# Helical minibinder swaps on CheY

The binder covered a mostly helical surface of the bacterial chemotaxis protein CheY, where hydrophobic side chains lay among charged ones and beside short stretches of loop.

Target sequence: MTRILILDDDYLVRDMLERLMRRARYDVETAEDGAQALRLHRRHPVDLVITGILTPGEKGLGTLAEFRRSDPAVKIIAISGGGRIGPLSGMRAAALSGADRTFAKPVDTALLLAAVEELSAPPRLRSISSFENTPASQGR

Starting binder, 78 residues: SEEEEEILKKLKEILAKQSPKDLPKFANALFQRMQEFRKENPDVSPEEIKEIFSFFFKLLDILYDLFPEVLKEQKEQQ

The binder's helix 2 lay against target D10 through M16 and T109 and A110, while helix 3 ran from target Y11 past R19 and R23 to L113 and E117. All structures and binding outcomes here were computer predictions, not measurements. Each design made swaps in the baseline, the best binder up to that point.

## D61→L

Binder D61, in helix 3, formed a salt bridge with target R19 and rested against R23. With leucine, the design underperformed badly in silico. No reliable pose emerged, plausibly because leucine could not pair with arginine.

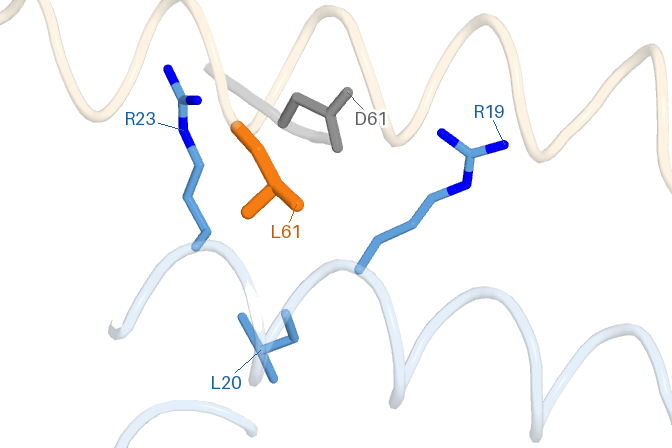
D61→L beside target R19, L20 and R23, with the old side chain gray, the new one orange and target residues blue. The close-ups each come from a single predicted structure, whose polar contacts are dashed; only those that persist from model to model count as bonds in the text.

## D61→E

The same aspartate, partner to target R19, was lengthened to glutamate. The calculation strongly disfavored this and left the pose uncertain. Since the charge was preserved, the carboxylate's exact placement probably mattered too.

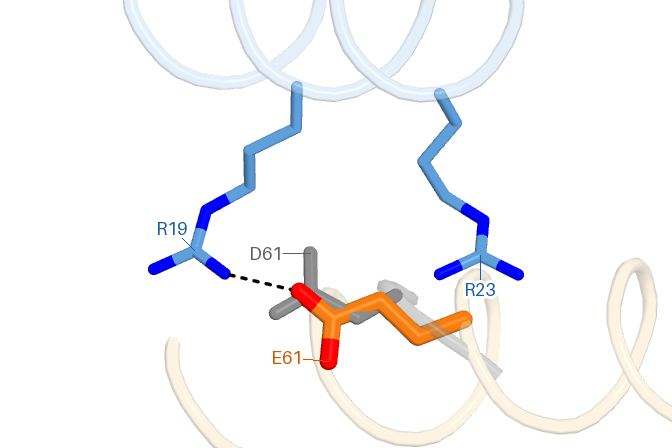
D61→E with target R19 and R23.

## P24→E and Y64→L

Binder P24, in helix 2, touched target A110, and Y64, in helix 3, lay against target R19, L20 and R23. The pair came out behind in the prediction. Without a dependable pose, neither swap could be singled out.

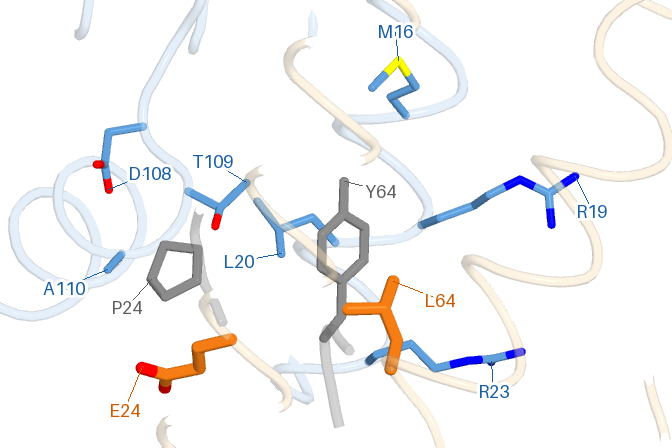
P24→E and Y64→L among target M16, R19, L20, R23 and D108 to A110.

## P24→N and F67→T

Binder P24 bordered target A110, while F67, in helix 3, covered target L20, T109, A110 and L113. This design outperformed the start in silico and became the baseline.

N24 met target D108 and hydrogen-bonded to the T109 backbone, while T67 retained only A110. Binder Q35 gained a hydrogen bond to target D10 and binder Y64 reached T109, though binder F57 left L12. New polar contacts may have outweighed the lost ring, but the swaps were not tested separately.

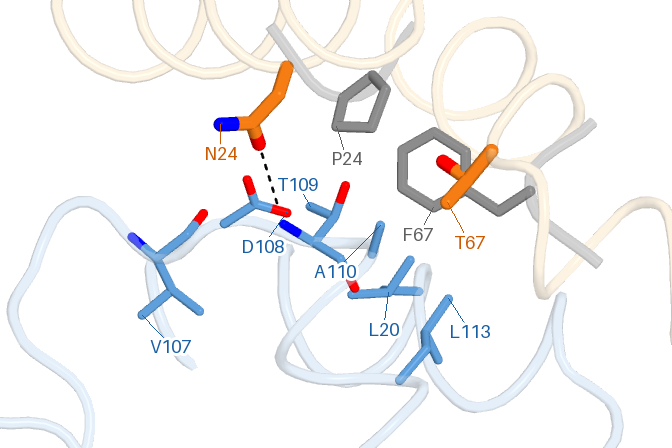
P24→N and F67→T near target L20, V107 to A110 and L113.

## Y64→K

In this baseline, helix 3's Y64 contacted target M16, R19, L20 and T109. Lysine fell far behind in the prediction. The pose was unresolved, but a positive charge likely suited neither the hydrophobic patch nor its flanking arginines.

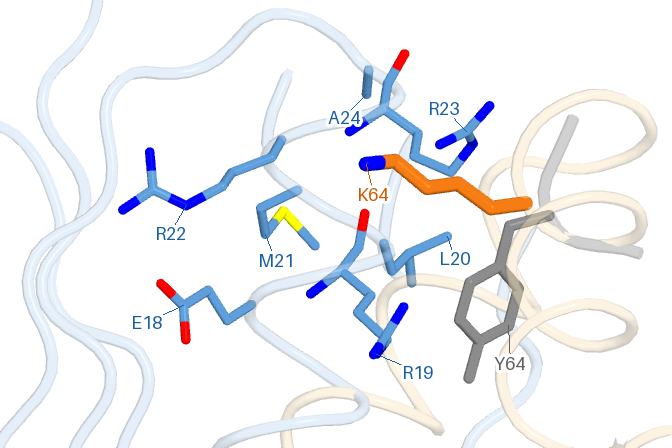
Y64→K laid onto the earlier pose, with target E18 through A24.

## D65→N

Binder D65, in helix 3, leaned on target R23 and formed a salt bridge with it. Its neutral counterpart was heavily disfavored by the calculation. No trustworthy pose remained; asparagine is similar in size, so the missing charge was the likely cause.

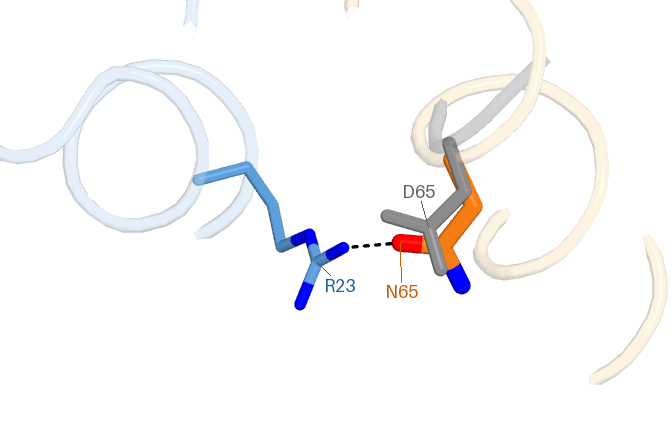
D65→N beside target R23.

## F31→H

Binder F31, in helix 2, sat against target L12, V13 and M16. Histidine came out far ahead in the prediction and was carried forward. It touched the same residues, while binder M34 gained target L12 and binder Y64 lost M16. A smaller, more polar ring may have fitted better, though the contacts did not explain so large a gain.

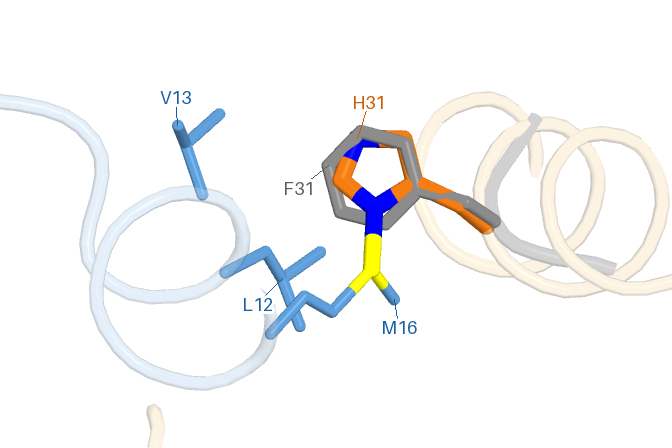
F31→H against target L12, V13 and M16.

## K72→E

Binder K72, in helix 3, formed a salt bridge with target E117 in this baseline. Reversing its charge underperformed by a wide margin in silico. E72 made no lasting contact, and binder E69 lost target A110. Repulsion from E117 had probably replaced attraction.

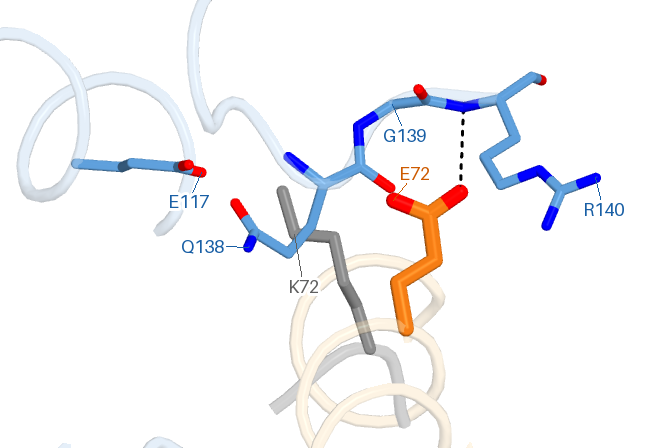
K72→E with target E117 and Q138 to R140.

## N28→R

Binder N28, in helix 2, only grazed the target loop at P106 and V107. The calculation strongly disfavored arginine here. R28 did settle against P106, so the contacts offered little explanation; its bulk or charge may have suited the loop poorly.

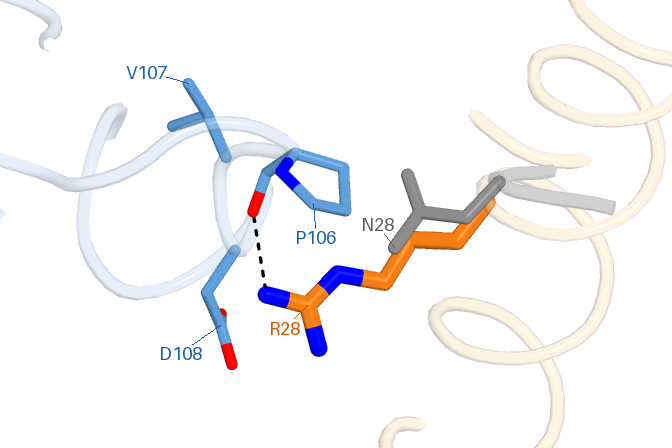
N28→R near target P106, V107 and D108.

## Q35→E and Y64→I

Binder Q35, in helix 2, hydrogen-bonded to target D10 and touched L12, while helix 3's Y64 met target R19, L20 and R23. Together the swaps underperformed in silico. I64 kept those partners and binder H31 gained a hydrogen bond to the target L12 backbone, but E35 brought negative charge close to D10. Repulsion was a plausible cause, although losing the ring could also have contributed.

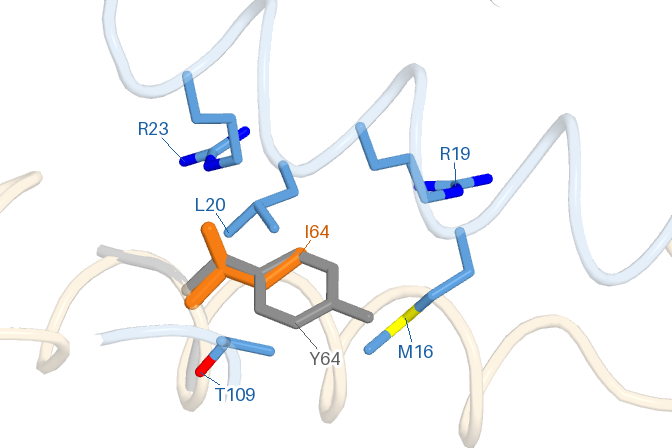
Y64→I, one swap of the pair, with target M16, R19, L20, R23 and T109.

## V70→L

Binder V70, in helix 3, nestled against target R23 and A24. Leucine came out behind in the prediction. It held no consistent contact, binder H31 lost target V13, and binder E69 lost A110 and L113, although binder Y64 regained M16. The larger side chain may have shifted the binder's seating.

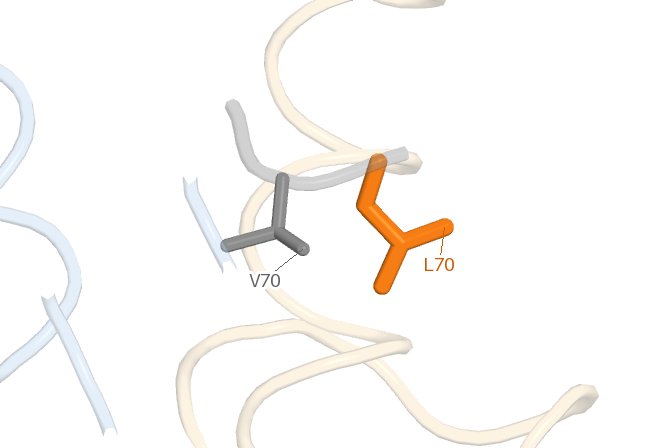
V70→L, with the old binder laid onto the new pose and no target residue near enough to draw.

## T67→L and V70→N

On helix 3, T67 touched target A110 and L113, and V70 touched target R23 and A24. This combination was sharply disfavored by the calculation. L67 merely brushed target L20, T109 and L113, N70 found no stable partner, and binder E69 lost A110 and L113. Packing apparently loosened here, through either swap or both.

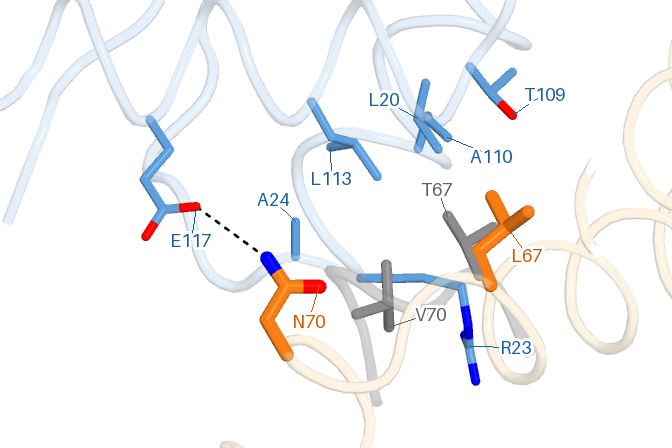
T67→L and V70→N with target L20, R23, A24, T109, A110, L113 and E117.

## K50→M

Binder K50, in helix 3, made only glancing contact with target D15. In silico, methionine underperformed the baseline. M50 lay against D15, while binder E69 came near the like-charged target E117. That repulsion, or the loss of lysine's attraction to D15, may have been responsible.

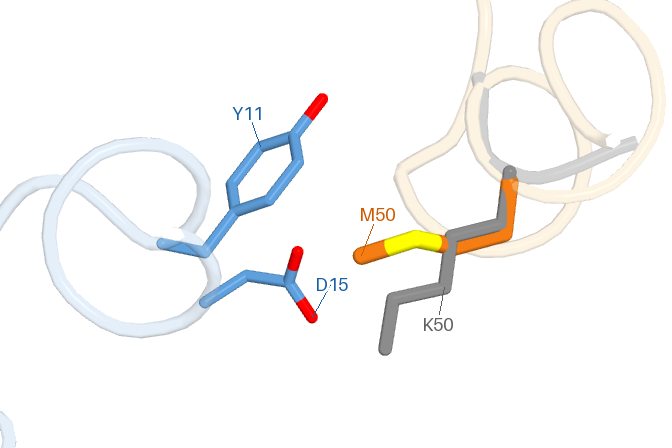
K50→M near target Y11 and D15.

## D65→Q

Helix 3's D65, the salt-bridge partner of target R23, became glutamine. The prediction put this design far behind. Q65 still touched R23 but could not pair with its charge. Binder Y64 gained target M16, binder H31 lost V13, and binder E69 approached E117. As with asparagine, neutralizing this position was the likely problem.

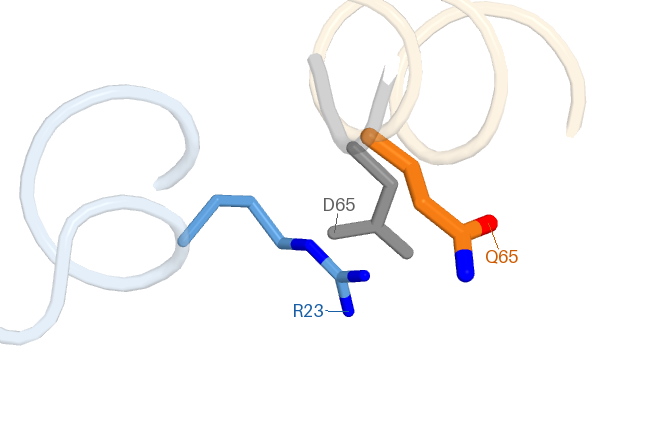
D65→Q beside target R23.

## R38→A

Binder R38, in helix 2, formed a salt bridge with target D10 and lay along Y11 and L12. Alanine was strongly disfavored by the calculation. A38 scarcely reached Y11 and L12; binder Y64 gained target M16 and binder E69 lost A110. Truncation removed both charge pairing and packing, which probably explained the drop.

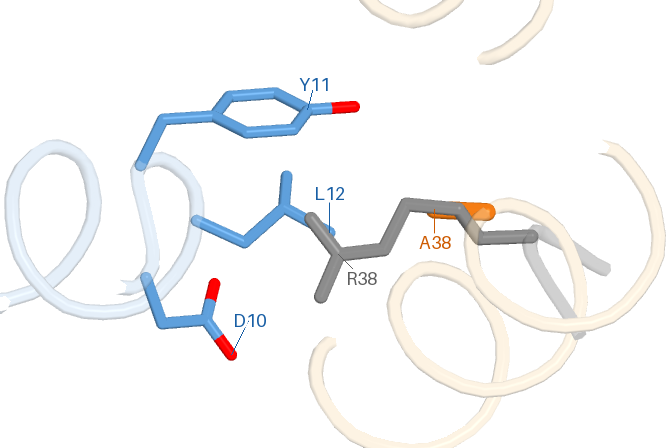
R38→A with target D10, Y11 and L12.

## Y64→F

Helix 3's Y64, resting on target R19, L20 and R23, lost its hydroxyl in this swap. Phenylalanine outperformed tyrosine in silico and entered the baseline. F64 kept those contacts and added M16, and binder N28 hydrogen-bonded to the target V107 backbone. Considering the leucine, lysine and isoleucine designs too, this patch seemed to prefer a nonpolar aromatic ring.

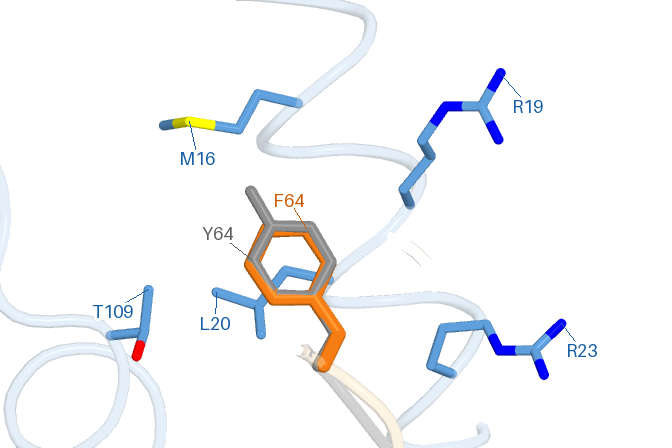
Y64→F among target M16, R19, L20, R23 and T109.

## P68→I

Binder P68, in helix 3, had no persistent contact with the target. Isoleucine was favored by the calculation and was kept. I68 reached target R23 and A24, binder T67 met A110, and binder L71 met A110 and L113. Meanwhile binder H31, I49 and F64 lost target V13, Y11 and R23, respectively. The gain may have come from new packing, a more regular helix without proline, or both.

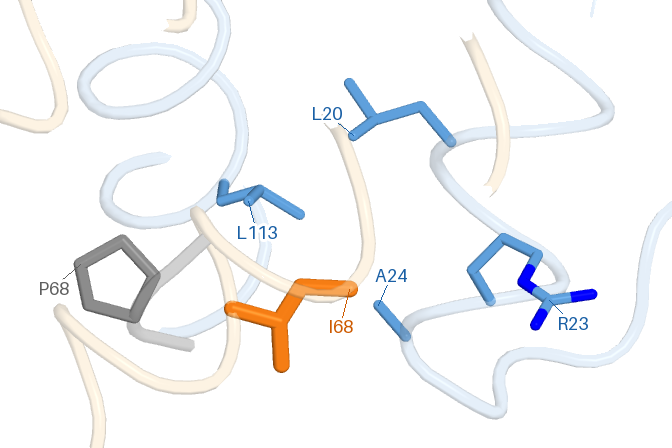
P68→I near target L20, R23, A24 and L113.

## What CheY wants from a binder

The best design carried P24→N, F31→H, Y64→F, F67→T and P68→I. It came out far ahead of the start in the prediction, with a confidently modelled interface.

Final sequence: SEEEEEILKKLKEILAKQSPKDLNKFANALHQRMQEFRKENPDVSPEEIKEIFSFFFKLLDILFDLTIEVLKEQKEQQ

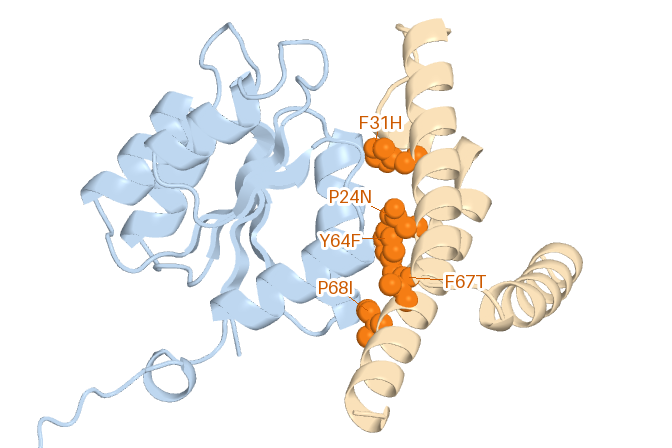
The final complex, with the target pale blue, the binder pale orange and changed side chains as orange spheres.

The predictions favored complementary charges: binder R38 at target D10, and binder aspartates 61 and 65 at target R19 and R23. Lysine suited the region facing target E117, whose partner was binder K72 in one baseline and K75 in the final model.

For packing, they favored histidine at binder 31 against target L12 and M16, phenylalanine at 64 over target M16, R19 and L20, and isoleucine at 68 against target R23 and A24. Binder N24, N28 and Q35 supplied neutral hydrogen bonds to target T109, V107 and D10, respectively, though N24 was favored only jointly with T67.

The calculations argued against neutralizing or reversing the salt-bridging residues, lengthening binder D61, placing positive charge at binder 28 or 64, enlarging V70, or exchanging K50 for methionine. An acid facing target D10 also looked unfavorable, although that swap was never tested alone.